Designing a minibinder against a Bacillaceae inositol-phosphate phosphatase

The target is inositol-phosphate phosphatase from Bacillaceae.

Target sequence: MTLETNWNQIYEDAKGWIREAGEEIIASFTTSFAIDTKSNPNDLVTDIDKETEKFFIERIKKIYPSHRIMGEEGFGDQVEDLSGVIWFLDPIDGTMNFVHQQTNFAISIGIYEDGVGKAAFIYDVTKDELYHCSKGTGLYLNNEKLKPLEPVKLSESLLAINATWVTENHRIDPRTFSPLLKKIRGTRSYGSAAIEMAYVAAGRLDGYVSLRLAPWDFAAGKLLIEEAGGVCTTVDNKPINLLDKNTIFVGNETFHSQVQKDYIQPALDQNYYLKTPSTK

Starting binder, the first reference: LDLTGLSKANREELHRIVGARVEETVAFLRRLFKENKGNERAQRAVIRALLAVQQGVQEFQRAERRAEQ

Predicted complex (target, then binder):
């Protein structure tokens, strides 16, 4: 095979690599816990995060030396613009779940060309659930092609939202979302942005809100949700910036539109505070 | 799983024996994973087997913590 810009090859390489990384994580986790009951889970997750990021960097740079990598652990490139091919990598999204529960964490890979999403992967490792797409080919869970999202009634909707955002906090007036919670079927909070966004893409949730996410947290989920027919914006309904932290509101199109119209926009019109995150 | 009927010494010995078998099993499964590169169905079967081992280890460790009280 040639090393030209072949998105099918990039997609197949990333798909294989994410399963290899998942196998390594499970094997390391299993033997460390079985052999050493006094192992410090914080030290284990730190080692796994770094080794998993290095694993991807080594393989990407060997085959795709011109591609740039924006990773949580900082072993990648300084990415200051969206030109060319960029890999957004979160080796373990949901590290607190890894530490405390040893489940509900994921590997997240979003691959973009000139700011346009081309391939995305979220691997829920302990469930062996790989959510993936190549742009325009549909959304898959493992080998099953998932149906596009269908309209949903607000009263039957599930929203992923951390309780922080409906209690006293410094980022959003809790009155923005608190009235919505009385109108929907329920809320969830899984502690992993990647998993929550994958569930939105799969129709297992209808929306997800976070008031601060970095590009490696949301880049894969954004493409998966868009491929499923969903909508991805900031909370104040602006385009997401792939080069900085954002507020994030993503979901089923009918849910997203109704919540924006009936809850978020009225809150903003009444000057309820909404803090825009920034690393700069 | 209930280990409270075992002495502390016997629980510690059981831990070492279980750990050795887990390590051997994981090593075998990792070899199978690598041998099946390019065979997604086989590699997923190995991953699911690894997950089954990991789940058993977690239950064993929870039972050990309960017995330590």
């Amino acid at each position: 095979m040639t090393l030209e810009t072949n998105w099918n090859q990039i997609y197949e390489d990333a798909k294989g690599w994410i399963r290899e990384a998942g196998e390594e994580i499970i094997a390391s986790f299993t033997t460390s816990f079985a052999i050493d009951t006094k192992s410090n889970p914080n030290d284990l997750v730190t080692d796994i995060d770094k080794e998993t990021e290095k694993f991807f960097i080594e393989r990407i740079k060997k085959i795709y030396p011109s591609h740039r990598i924006m990773g949580e652990e900082g072993f990648g490139d300084q990415v200051e613009d969206l030109s060319g091919v960029i890999w957004f990598l979160d080796p373990i999204d949901g590290t607190m779940n890894f530490v405390h529960q040893q489940t509900n964490f994921a590997i997240s890979i979003g691959i973009y060309e000139d700011g346009v999403g081309k391939a995305a992967f979220i691997y829920d490792v302990t469930k062996d659930e790989l959510y993936h797409c190549s742009k325009g080919t549909g959304l898959y869970l493992n080998n099953e092609k998932l149906k596009p999202l269908e309209p949903v009634k607000l009263s039957e909707s599930l929203l992923a939202i951390n309780a922080t955002w409906v209690t006293e906090n410094h980022r959003i007036d809790p009155r923005t979302f608190s009235p919505l919670l009385k109108k929907i079927r329920g809320t969830r909070s899984y502690g992993s942005a990647a998993i929550e966004m994958a569930y939105v893409a799969a129709g297992r949730l209808d929306g997800y809100v976070s008031l601060r996410l970095a590009p490696w947290d949301f880049a894969a989920g954004k493409l998966l949700i868009e491929e499923a027919g969903g909508v991805c914006t900031t909370v104040d309904n602006k385009p997401i910036n792939l080069l900085d932290k954002n507020t994030i509101f993503v979901g089923n199109e009918t849910f997203h539109s109704q919540v924006q119209k009936d809850y978020i926009q009225p809150a903003l019109d009444q000057n309820y505070y909404l803090k825009t995150p920034s690393t700069k | 799983l209930d280990l409270t009927g075992l002495s502390k010494a016997n629980r510690e010995e059981l831990h070492r024996i279980v750990g050795a078998r887990v390590e051997e099993t994981v090593a075998f499964l990792r070899r199978l994973f690598k041998e099946n590169k390019g065979n997604e169905r086989a590699q997923r079967a190995v991953i699911r087997a690894l997950l089954a081992v990991q789940q058993g280890v977690q239950e064993f460790q929870r039972a050990e913590r309960r017995a330590e009280q």

All structures and outcomes here are computed predictions, not laboratory measurements.

Q: Do the binder mutations F33I and E64D weaken binding?

A: Yes, the predicted loss is large, and the reference stays. Binder Phe33, in helix 1, rests against target Glu20 and Glu23, while binder Glu64, in helix 2, has no lasting partner. The mutant cannot be placed reliably on the target, so its contacts cannot explain the loss.

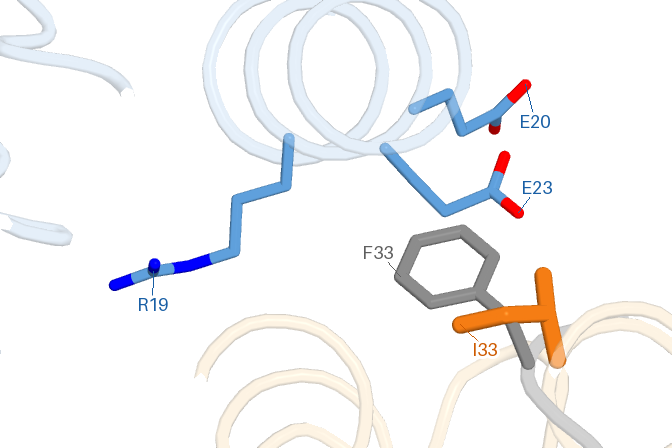
F33I, overlaid on the reference pose, with the old side chain gray, the new one orange, and target Arg19, Glu20 and Glu23 blue. The close-ups each come from a single predicted structure, whose polar contacts are dashed; the discussion ignores those that don't recur across predictions.

Q: Is the effect of F33R with V57M on affinity positive, negative, or null?

A: Negative, by prediction, so neither is kept. A positive charge replaces the ring beside target Glu20 and Glu23, and a longer side chain replaces binder Val57, which meets target Phe33 and Ala34 from helix 2. The mutant's placement is again uncertain, leaving the cause open.

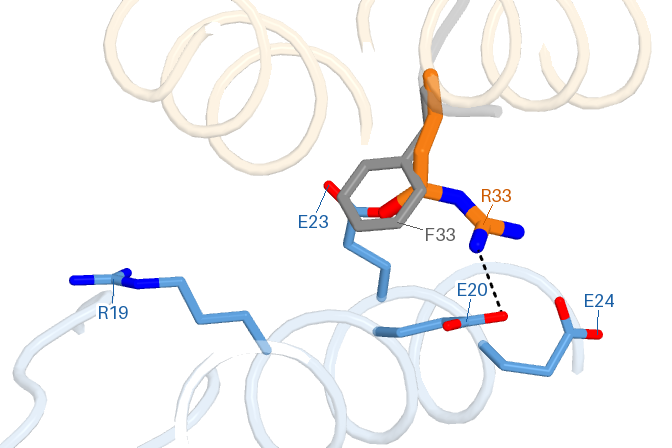
F33R beside target Arg19, Glu20, Glu23 and Glu24.

Q: What is the likely effect of I47F with Q61K?

A: Likely a large gain in binding, and this mutant becomes the reference. Both positions lie in helix 2. Binder Ile47 touches only target Asp128, whereas Phe47 also reaches Gly22, Glu23 and Ile26. Binder Lys61 keeps the glutamine's hydrogen bond to the backbone of target Phe33 and adds one to that of Asp36. Elsewhere, binder Lys37 gains a salt bridge to target Glu20, and binder Leu50 settles against target Ile26 and Ala27. Broader packing by the ring and the lysine's longer reach may both help.

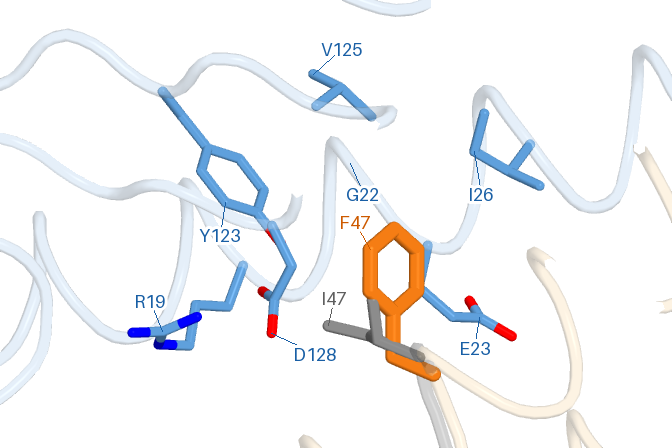
I47F among target Arg19, Gly22, Glu23, Ile26, Tyr123, Val125 and Asp128.

Q: What do H15R and R48E do to affinity for the target?

A: They are predicted to lower it, and both are dropped. Binder His15, in helix 1, hydrogen bonds to the backbone of target Ile35 and touches Thr37; the arginine only grazes target Ala34. In helix 2, binder Arg48 forms a salt bridge with target Asp128, which the glutamate probably repels. Either change could account for the loss.

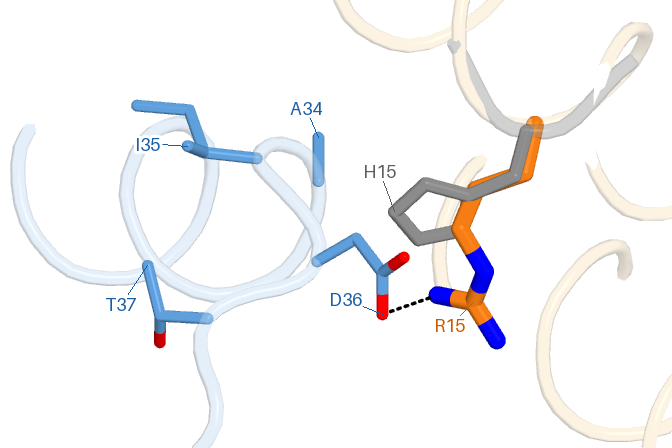
H15R near target Ala34, Ile35, Asp36 and Thr37.

Q: If a mutant with F47I and K61E were built, would it beat the reference at binding?

A: Probably not; it is predicted to fall far short, so Phe47 and Lys61 stay. Binder Ile47 again reaches only target Asp128. Binder Glu61 still touches target Phe33 but loses the backbone hydrogen bonds, as expected of a carboxylate, which cannot donate them. The same positions have changed together again, so their contributions remain entangled.

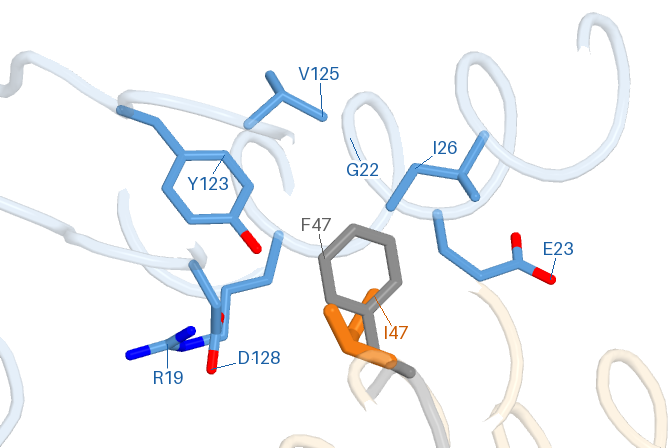
F47I among target Gly22, Glu23, Ile26 and Asp128.

Q: Do R44V and L50I weaken binding?

A: Yes, predicted binding drops sharply, and the reference stands. In helix 2, binder Arg44 forms a salt bridge with target Asp128 and lies against Asn142 and the similarly charged Arg19. The short, neutral valine scarcely reaches the target. Binder Ile50 meets target Glu23 and Ile26, where leucine meets Ile26 and Ala27. The missing salt bridge is a plausible cause, though the shifted packing may contribute.

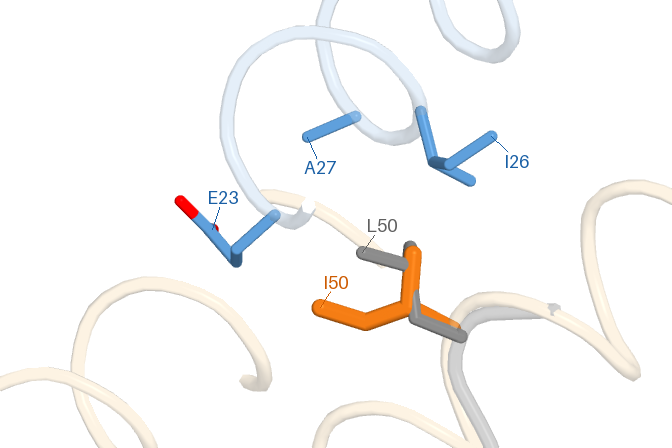
L50I beside target Glu23, Ile26 and Ala27.

Q: Is the effect of V22Y with F47D positive, negative, or null?

A: Strongly negative in the prediction, so neither carries forward. Binder Val22, in helix 1, sits against target Ala34, where tyrosine may be too bulky. Binder Asp47 substitutes a small acid for the ring beside target Glu23 and Asp128, inviting repulsion. These are chemical guesses, since no dependable bound arrangement emerges.

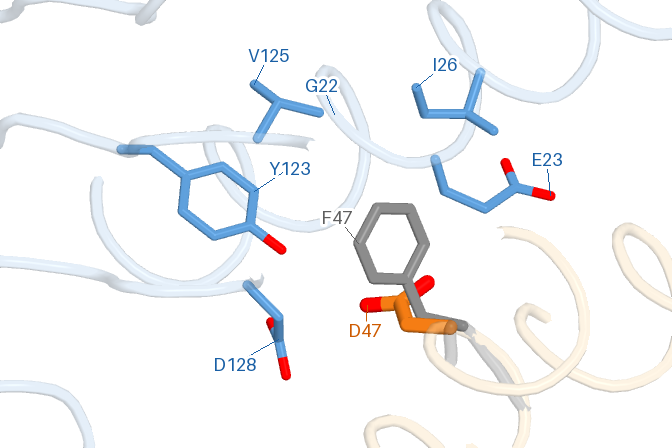
F47D, overlaid on the reference pose, near target Gly22, Glu23, Ile26 and Asp128.

Q: What is the likely effect of K37H with E40L?

A: Likely a large loss in binding, leaving the reference unchanged. Binder Lys37, in the loop, pairs with target Glu20, and binder Glu40, in helix 2, pairs with target Arg19. Histidine hardly reaches its partner, and leucine offers only packing. Losing these salt bridges together probably loosens this end of the interface.

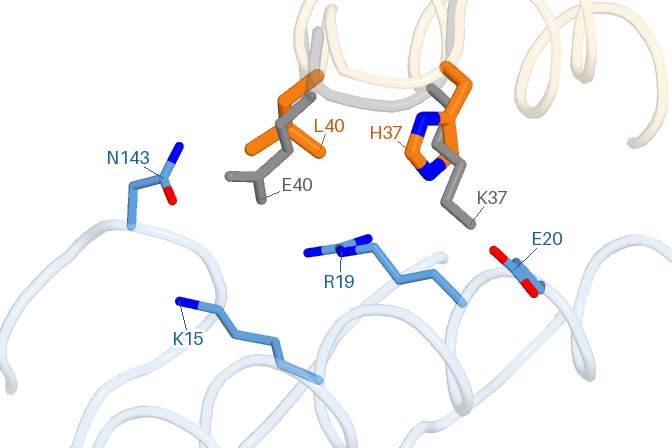
E40L and K37H near target Lys15, Arg19, Glu20 and Asn143.

Q: What do R30Y and E40V do to affinity?

A: They lower predicted affinity greatly and are discarded. Binder Arg30, in helix 1, forms salt bridges with target Glu23 and Glu24; tyrosine touches and hydrogen bonds to Glu24 but brings no charge. Binder Val40 loses hold of target Arg19, and binder Lys37 parts from target Glu20. Lost charge pairing again seems the likely explanation.

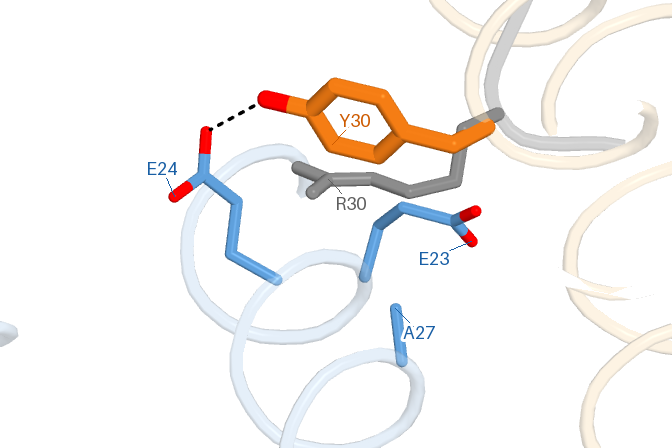
R30Y beside target Glu23, Glu24 and Ala27.

Q: Would a mutant with R44N and L50M outbind the reference?

A: Probably not; it is expected to fall short and is set aside. Binder Met50 keeps the leucine's contacts with target Ile26 and Ala27. Binder Asn44 reaches target Asp128 through a hydrogen bond in place of a salt bridge. This hints that the arginine's charge or length matters, though methionine may have its own cost.

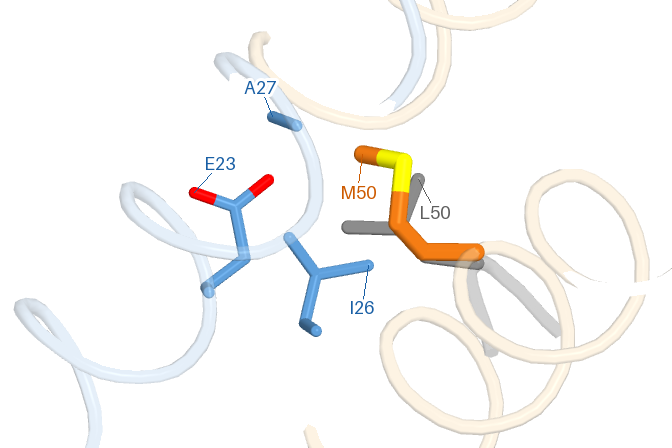
L50M near target Glu23, Ile26 and Ala27.

Q: Do R44E and F47H weaken binding?

A: Yes, by a wide computed margin, so the reference remains. Binder Glu44 puts a negative charge beside target Asp128, which also loses its salt bridge to binder Arg48. Binder His47 hydrogen bonds to target Glu23 and the Val125 backbone but no longer covers Gly22 or Ile26. The new bonds apparently cannot offset the repulsion and lost packing.

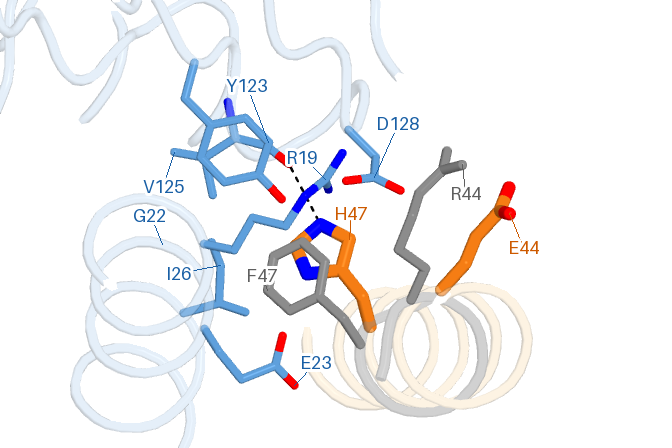
F47H and R44E among target Arg19, Gly22, Glu23, Ile26, Val125 and Asp128.

Q: Is the effect of F33A with R48Q positive, negative, or null?

A: Roughly null, by prediction, and the reference is retained. Binder Ala33 only brushes target Glu23, while binder Gln48 trades the salt bridge to target Asp128 for a hydrogen bond. Unless the mutations offset each other, neither the ring at 33 nor the charge at 48 is essential. Removing that ring therefore seems insufficient to explain the earlier Ile33 and Arg33 mutants.

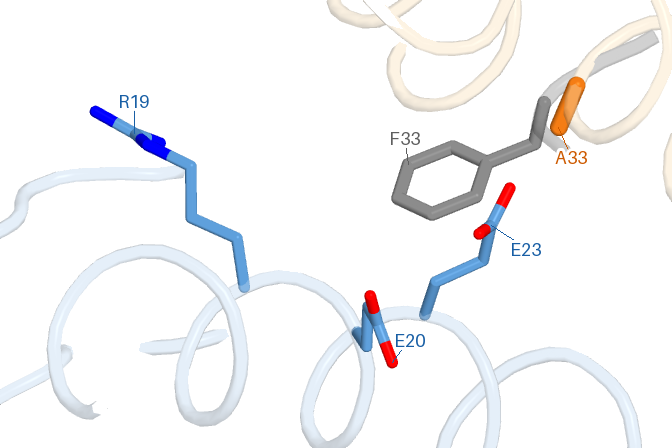
F33A beside target Arg19, Glu20 and Glu23.

Q: What is the likely effect of E23I with E40R?

A: Likely a loss in binding, so neither is adopted. Binder Glu23, in helix 1, skims target Thr31 and Ile35, whereas the isoleucine rests on target Ala34. Binder Arg40 loses the salt bridge to target Arg19 and finds no stable partner, and the bridge from binder Lys37 to target Glu20 also goes. The charge reversal may outweigh any added packing.

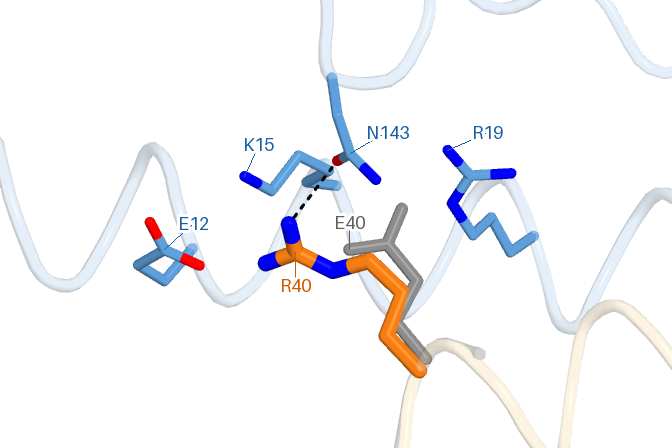
E40R near target Glu12, Lys15, Arg19 and Asn143.

Q: What do F33L and Q58L do to affinity?

A: They raise predicted affinity, and this mutant becomes the reference. In helix 2, binder Leu58 keeps the glutamine's contact with target Gln102 and adds target Phe33. Binder Leu33 still touches target Glu23 but gives up Glu20. Covering the target's aromatic ring with a nonpolar side chain plausibly explains the gain, although Q58L is never tested alone.

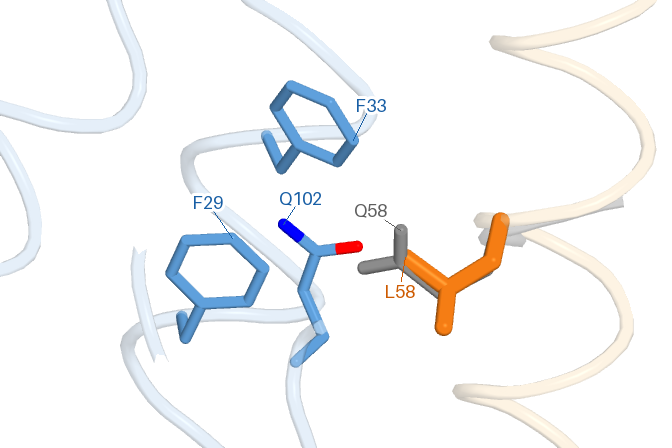
Q58L beside target Phe29, Phe33 and Gln102.

The best design carries F33L, I47F, Q58L and Q61K. It is predicted to bind far better than the start, with a confidently modelled interface.

Final sequence: LDLTGLSKANREELHRIVGARVEETVAFLRRLLKENKGNERAQRAVFRALLAVQQGVLEFKRAERRAEQ

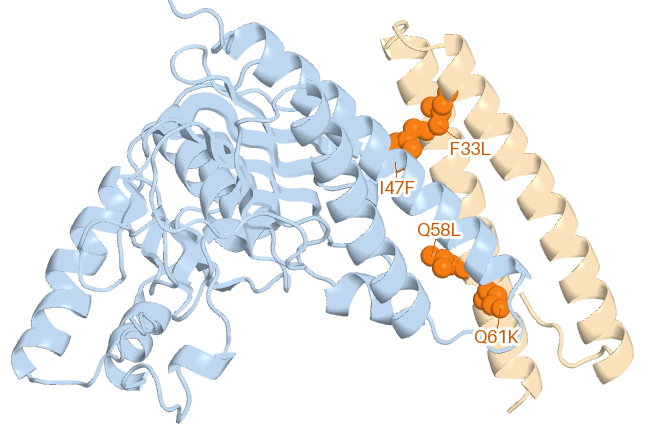
The final complex, with the target pale blue, the binder pale orange, and side chains that differ from the start as orange spheres.

The predictions favor a nonpolar face on binder helix 2: an aromatic ring at 47 over target Gly22 and Ile26, leucine at 50 against target Ile26 and Ala27, and leucine at 58 against target Phe33. They also favor hydrogen bond donors, binder His15 and Lys61, along the target backbone from Phe33 to Asp36.

Around that face, they favor complementary charges: binder Arg30 by target Glu24, binder Lys37 by target Glu20, and binder Arg44 by target Asp128. Glutamate is preferred at binder position 40, though it ends up bonding to target Asn143 instead of Arg19. Binder position 33 appears to accept leucine or alanine, and 48 glutamine. The predictions argue against acids facing target Asp128, smaller or polar residues at 47, and nonpolar or positive residues at 40. Because every mutant changes two positions, each preference is an inference.